# Side-chain replacements in a minibinder against a metal-sensitive transcriptional regulator

The target was a metal-sensitive transcriptional regulator from Micrococcaceae, or possibly one domain of it. Its binding site was mostly helical, running from a patch of lysines and arginines across a hydrophobic surface to the C-terminal tail.

Target sequence: MENFMVQITGLESDPEAKKKIINRLRRAHGQLAAVIGAVEDDAHCAEIVQQLSAVSKAVDRAGFLVISSALQECMAEDEIDDDNVAQLEKLFLSFA

Starting design, a 91-residue minibinder: FEEVLREYRRKLEAALRHEGREALHLIMPYGVEAMSVGERAYDVVDRLAEEAEGEEEREEVEEERAEVDAYLDRVIDLTRAARRAYLASLQ

The two are predicted to dock like this:
């Protein structure tokens, strides 16, 4: 099941989408690392929560790109498999 | 960006007037369209970042990146609201 989800997203078959997804994940990763440092430095809870909210949004932008890229590839194919469309529908509905 | 977001919201509202999977099948490609606008904007910002020289130009690029981030956050919020409305309509 895990291999299917990676394959359906097209991360290996669409290097431009893969690059953009990776860049977004790296930006979110850097932001999360900053949050870890703030906790280690005994930052106030309000500051930590605000930084975590920003990380959550950065992760959401990456996740939405993954879903959008998979949908775009599915819609561009000459042959549309109903099972693949149903799986994409479930993924889209589960993301948020 | 505001005009694009207003049009996206209108399209989502129109899609939700349809029943069942027809609504979902309209919402999904509309989301791809809205994302594409953001991706093209990021491409421009990325090129400006590669060309930026000095702190002032880098700050200007980051301000533009923040605007694209805000646009996409709005796209995601609208998409999630439409998804919630769709799921509620199935009850």
């Amino acid at each position: 099941m895990e291999n299917f989800m990676v394959q359906i997203t097209g991360l290996e078959s669409d290097p431009e989408a893969k690059k953009k997804i990776i860049n977004r994940l790296r930006r979110a990763h850097g932001q999360l690392a900053a949050v870890i440092g703030a906790v280690e430095d005994d930052a106030h809870c309000a500051e930590i929560v605000q930084q975590l909210s920003a990380v959550s949004k950065a992760v959401d932008r990456a996740g939405f790109l993954v879903i959008s890229s998979a949908l775009q590839e599915c819609m561009a194919e000459d042959e549309i498999d109903d099972d693949n469309v149903a799986q994409l529908e479930k993924l889209f509905l589960s993301f948020a | 960006f505001e005009e694009v977001l207003r049009e996206y919201r209108r399209k989502l509202e129109a899609a939700l007037r349809h029943e069942g999977r027809e609504a979902l099948h309209l919402i999904m490609p509309y989301g791809v369209e809205a994302m594409s606008v953001g991706e093209r904007a990021y491409d421009v910002v990325d090129r400006l970042a590669e060309e930026a020289e000095g702190e002032e130009e880098r700050e200007e690029v980051e301000e533009e990146r923040a605007e694209v981030d805000a646009y996409l956050d709005r796209v995601i919020d609208l998409t999630r609201a439409a998804r919630r409305a769709y799921l509620a309509s199935l009850q």

All structures and binding outcomes here were predicted by computation, not measured in a laboratory.

The binder lay on the site with helices 2 and 3. From helix 2, L24, I27, M28, P29, V32 and M35 covered target F64, S68, L71, M75, F92 and L93, while E39 and D43 paired with target R24 and K20. From helix 3, D69 and D73 formed salt bridges with target R61, I76 rested on D60, R61 and F64, and R80 and R83 reached the tail. Each design was built from and compared with the best so far, called the reference, which at first was the starting design.

1. M35->R + I76->K gave a much poorer predicted binder. In the reference, M35 on helix 2 touched target F64 and S68, and I76 on helix 3 touched D60, R61 and F64. The variant could not be placed reliably, so its contacts were unknown. Flanking F64 with positive charges, close to the positive R61, was a likely cause.

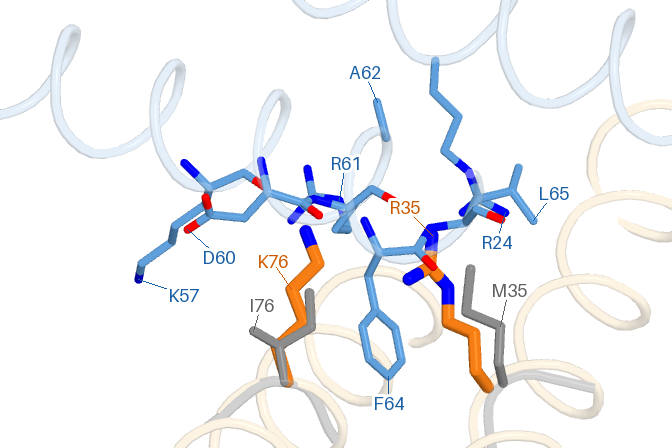
M35->R + I76->K laid onto the reference pose near target D60, R61 and F64, with old side chains gray, new ones orange and target residues blue. Dashes in these pictures mark polar contacts in a single prediction; the description keeps to bonds found in a majority of the models.

2. With M28->Q + V32->F, the modelled interaction got weaker. Binder M28 had reached target L71, E89 and F92, but the more polar glutamine kept only L71. V32 had fitted among target L71, Q72 and M75, whereas phenylalanine met only Q72, perhaps being too bulky for that space. Both positions lost hydrophobic contact, and either could have been responsible.

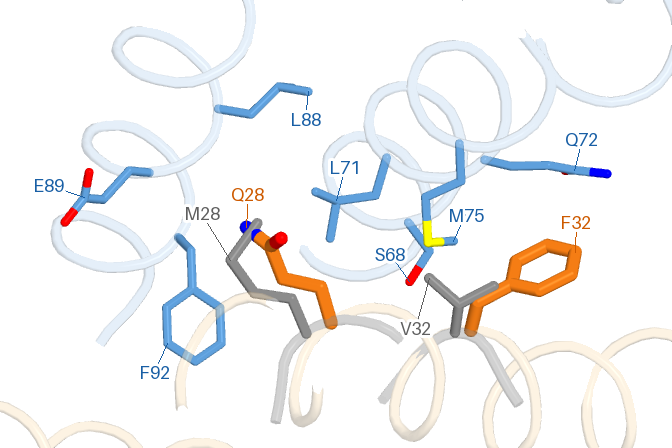
M28->Q + V32->F beside target L71, Q72, M75, E89 and F92.

3. L24->I + I76->G scored below the reference. Binder L24 had lain against target E89, F92 and L93, and I76 against D60, R61 and F64; the new design had no dependable pose. Isoleucine branches nearer the backbone than leucine and may have fitted differently. Glycine was the more drastic change, removing a packing side chain and probably loosening the helix.

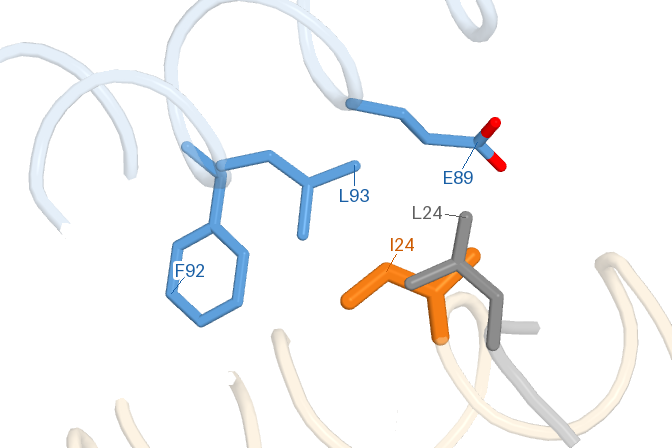
L24->I with target E89, F92 and L93.

4. The design with H25->R + D73->Y was a poorer predicted binder. Binder position 25 gave up its hydrogen bond to target E89 and lay on V85 instead. Position 73 exchanged its salt bridge with target R61 for a hydrogen bond to D60 and packing against D60 and F64. Elsewhere, binder Y86 gained a hydrogen bond to target E89, while binder L24 and Y42 left target L93 and R24. The new contacts apparently did not repay the losses.

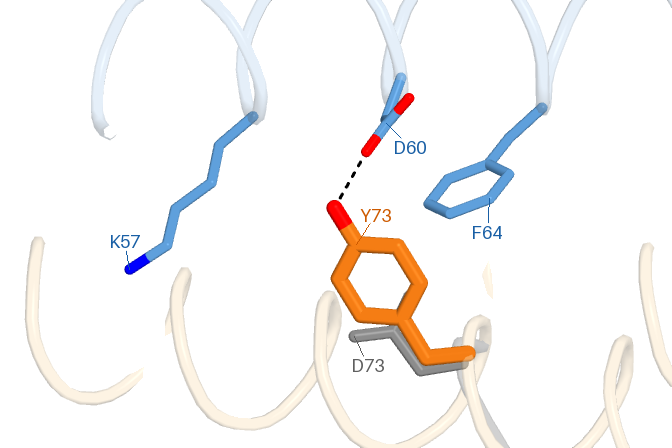
D73->Y near target K57, D60 and F64, with the old binder laid onto the new pose.

5. M28->D + D73->Y made the modelled interaction much weaker, and no trustworthy pose emerged. Aspartate put a short, charged group where methionine had touched target L71, F92 and the acidic E89, and tyrosine again removed the charge that paired with R61. Since D73->Y was shared with design 4, the steeper fall suggested that an acid at binder position 28 was especially costly.

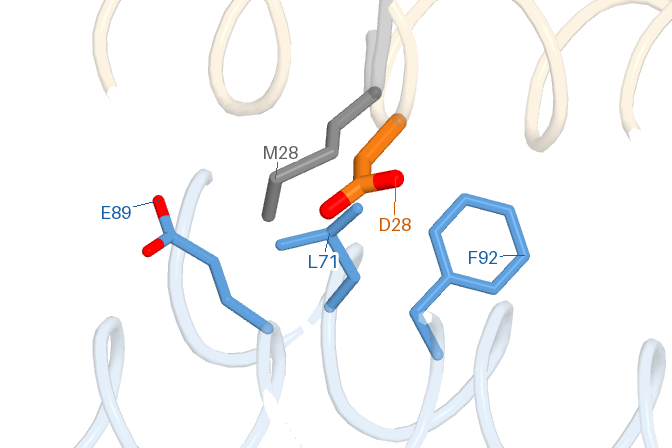
M28->D with target L71, E89 and F92.

6. E39->D + Y86->R scored below the reference. The shorter acid at binder position 39 left target R24 and L65 and formed a salt bridge with K20. Y86 had rested on target L93, but arginine found no lasting partner, and binder L24 also lost touch with target F92. Thinner cover over these hydrophobic residues could explain the result, though the switched salt bridge may have contributed.

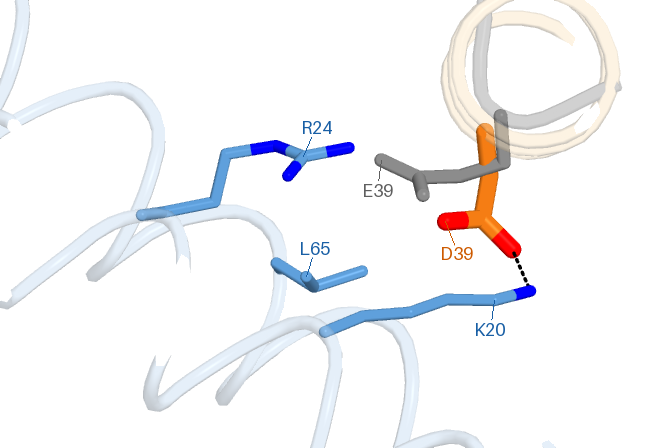
E39->D with target K20, R24 and L65.

7. Y42->E + L87->M scored about level with the reference and was not carried forward. Binder Y42 had leaned on target R24; glutamate formed salt bridges with R24 and R27, and binder D69 also picked up R24. Methionine at 87 touched target L93 as leucine had. The added ion pairs brought no net gain, perhaps because exposed charges are already well satisfied by water.

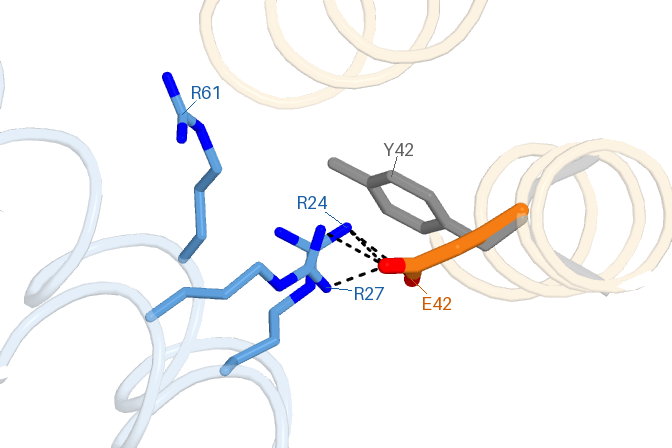
Y42->E with target R24, R27 and R61.

8. After V32->N + I76->D, the modelled interaction was weaker. Binder position 32 left target L71, Q72 and M75, hydrogen bonding to R24 and S68 and touching F64 and L65 instead. D76 formed a salt bridge with target R61 but lost the packing of isoleucine. Binder I27 and P29 also came away from target F92 and M75, so the binder seemed to have shifted, gaining polar contacts at the expense of hydrophobic ones.

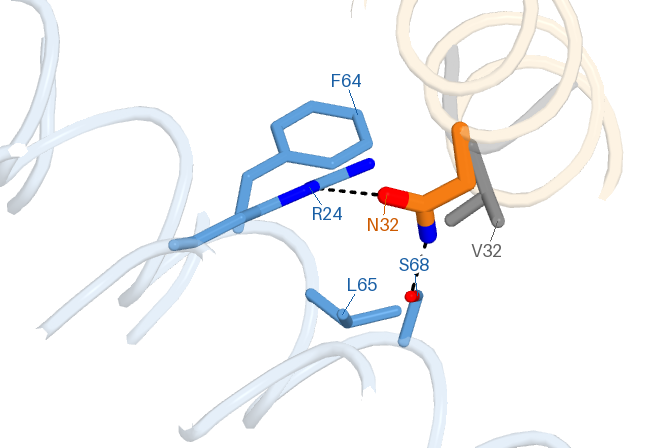
V32->N near target R24, F64, L65 and S68, with the old binder laid onto the new pose.

9. G31->H + E39->S gave a better predicted binder, which became the reference. Binder G31 had made no lasting contact, whereas histidine reached target F64 and F92, plausibly filling a gap beside their rings. Serine at 39 gave up target R24 and L65 for a hydrogen bond to K20. Nearby, binder D46 gained a hydrogen bond to target N23, and binder D43 settled against K20 but also approached the like-charged E16. The added ring packing was an attractive explanation, but neither replacement was tested alone.

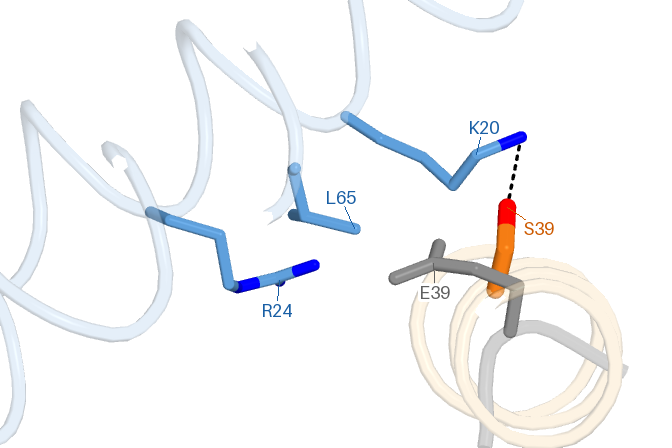
E39->S with target K20, R24 and L65.

10. D73->F + I76->L scored far below the new reference, and its binding position was uncertain. Phenylalanine could not reproduce the salt bridge from binder D73 to target R61, while leucine kept a hydrophobic group where I76 had met D60, R61 and F64. Losing the acid was the larger chemical change and echoed designs 4 and 5, although this pair alone could not assign the cause.

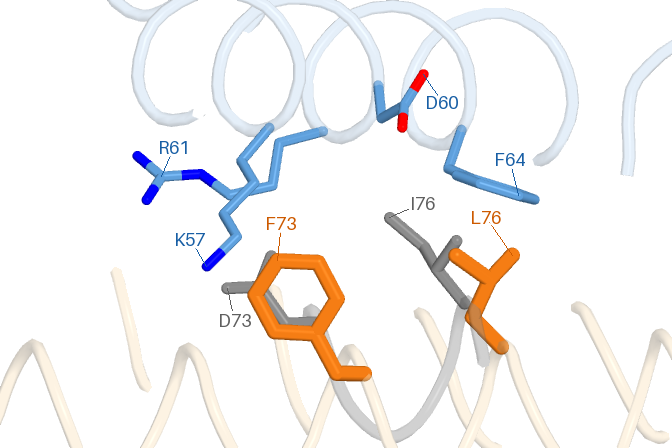
D73->F + I76->L with target K57, D60, R61 and F64.

11. With L24->F + D73->T, the modelled interaction got much weaker. Binder F24 kept target E89 and F92 but lost L93. Its neighbours suffered too, as H25 lost its hydrogen bond to E89 and M28 left F92, suggesting crowding by the larger ring. T73 touched target K57 and hydrogen bonded to R61, but without the charge of aspartate. A new hydrogen bond from binder Y86 to target E89 evidently did not compensate.

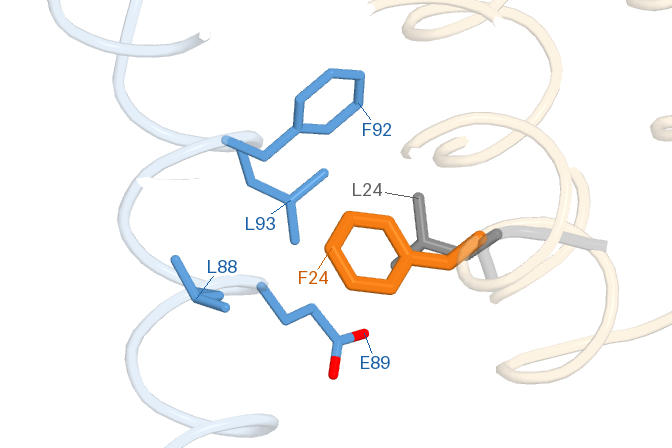
L24->F with target L88, E89, F92 and L93.

12. R6->E + I76->L scored above the reference, and both replacements were kept. Binder position 6, on helix 1, had no steady partner on the target before or after. L76 touched the same target D60, R61 and F64 as isoleucine. Further along, binder T79 left F64, and binder R83 traded its hydrogen bond to the backbone of target L93 for bonds to the backbone of F92 and F95. Leucine's different branching and greater preference for helices may have seated helix 3 better, though an indirect effect of E6 remained possible.

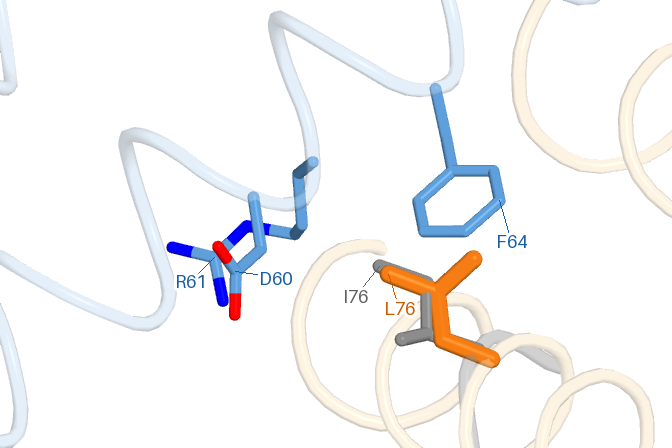
I76->L with target D60, R61 and F64.

13. D43->G + R80->Y made the modelled interaction stronger, and this design became the reference. Glycine at binder position 43 only grazed target K20, giving up the salt bridge but also removing an acid near target E16. R80 had paired with target D60 and hydrogen bonded to the backbone of A96; tyrosine hydrogen bonded to D60 and lay against F64 and A96. Relief of repulsion, extra cover on F64, or both could have produced the gain.

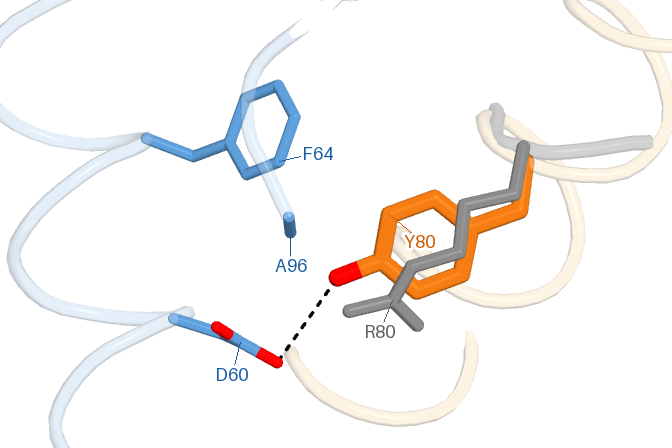
R80->Y with target D60, F64 and A96.

14. The design with E63->R + L76->I was a much poorer predicted binder. Binder E63 had made no lasting target contact, while L76 had sat on target D60, R61 and F64. With no reliable pose for the variant, I could not distinguish an effect of restoring isoleucine from one of reversing a charge on helix 3.

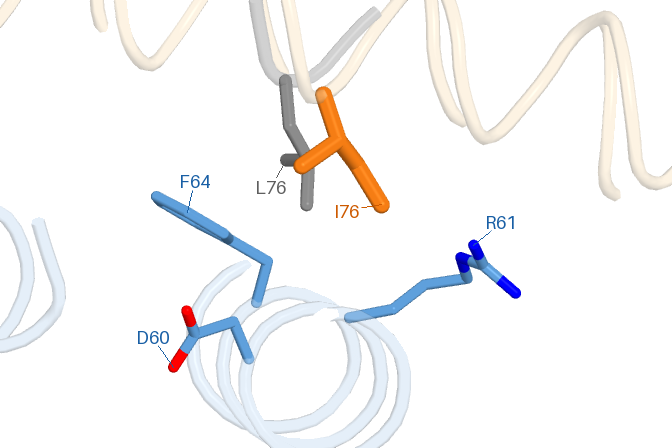
L76->I with target D60, R61 and F64.

15. P29->A + L76->I scored far below the reference. Alanine kept the contact that proline had made with target M75, while I76 held R61 and F64 but lost D60. Binder M35 came off target F64 and S68, and binder Y42 off R24. Binder H31 gained a hydrogen bond to target S68, and binder D69 gained salt bridges with R24 and R27. As in design 8, polar gains seemed a poor exchange for packing.

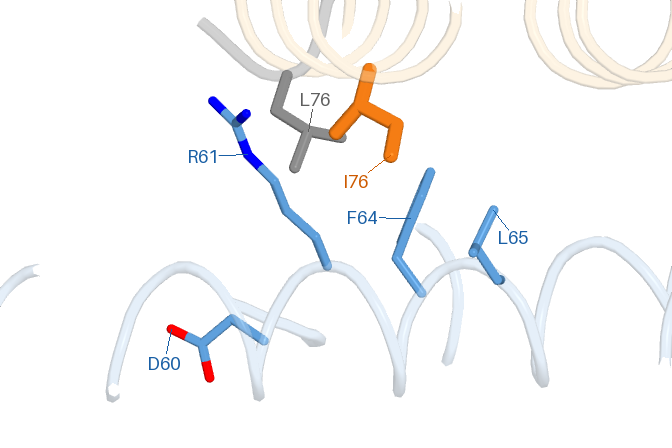
L76->I with target D60, R61, F64 and L65.

16. E7->R + L76->I left the modelled interaction much weaker. Binder position 7 had no steady target contact in either form, and I76 touched target D60, R61 and F64 just as leucine had. The contacts did not explain the drop, but its recurrence alongside different second replacements pointed to L76->I.

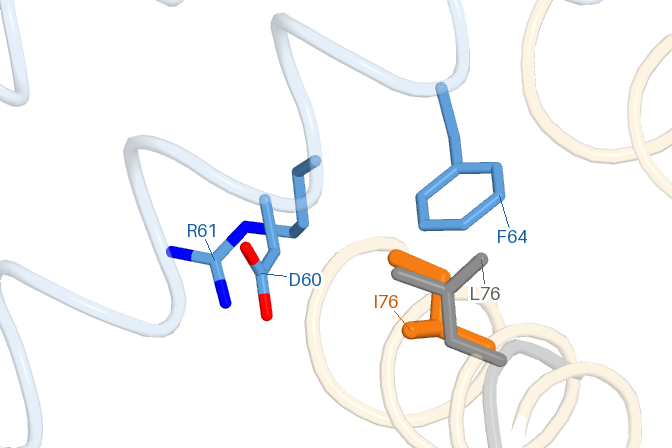
L76->I beside target D60, R61 and F64.

17. M28->L + L76->I gave a much poorer predicted binder, which could not be positioned with confidence. Leucine may have lacked the reach of binder M28 across target L71, E89 and F92. However, every design that restored isoleucine at 76, opposite target D60, R61 and F64, had fallen sharply, so this one said little about leucine at 28.

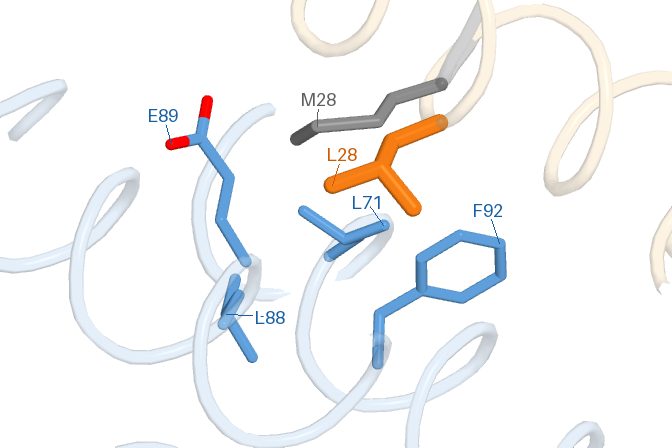
M28->L with target L71, L88, E89 and F92.

The best overall was design 13, carrying R6->E + G31->H + E39->S + D43->G + I76->L + R80->Y. It scored far above the starting design, and its interface was predicted with confidence.

Final sequence: FEEVLEEYRRKLEAALRHEGREALHLIMPYHVEAMSVGSRAYGVVDRLAEEAEGEEEREEVEEERAEVDAYLDRVLDLTYAARRAYLASLQ

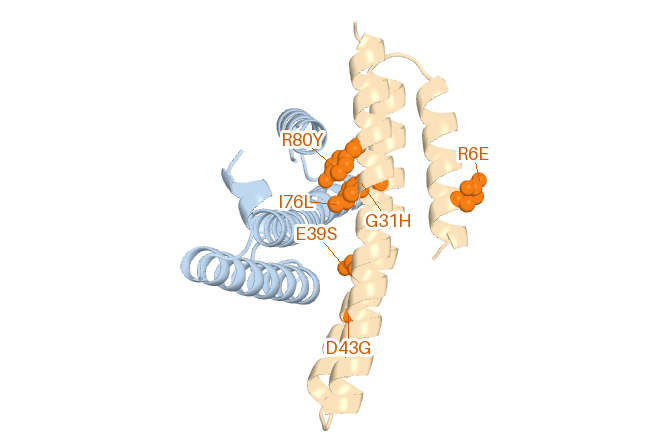
The whole final complex, with the target pale blue, the binder pale orange and the side chains that differ from the start as orange spheres.

The predictions favored close hydrophobic cover of target F64, L71, M75, F92 and L93. On binder helix 2 this came from leucine at 24, flexible methionines at 28 and 35, a compact valine at 32 and a histidine ring at 31. On helix 3 they favored leucine over isoleucine at 76, tyrosine at 80 to meet both F64 and D60, and packing side chains at 86 and 87 against L93, with binder R83 holding the backbone near the target's tail. At the basic patch, they favored an acid at binder position 73 facing target R61, whereas small neutral residues served at 39 and 43. Because replacements always came in pairs, these single-position preferences remained inferences.

The predictions disfavored designs that put charged or amide side chains into binder positions 28, 32, 35 or 76, placed bulky rings at 24 or 32, stripped the side chain from 76, or removed D73. Extra salt bridges and hydrogen bonds generally did not make up for lost hydrophobic packing.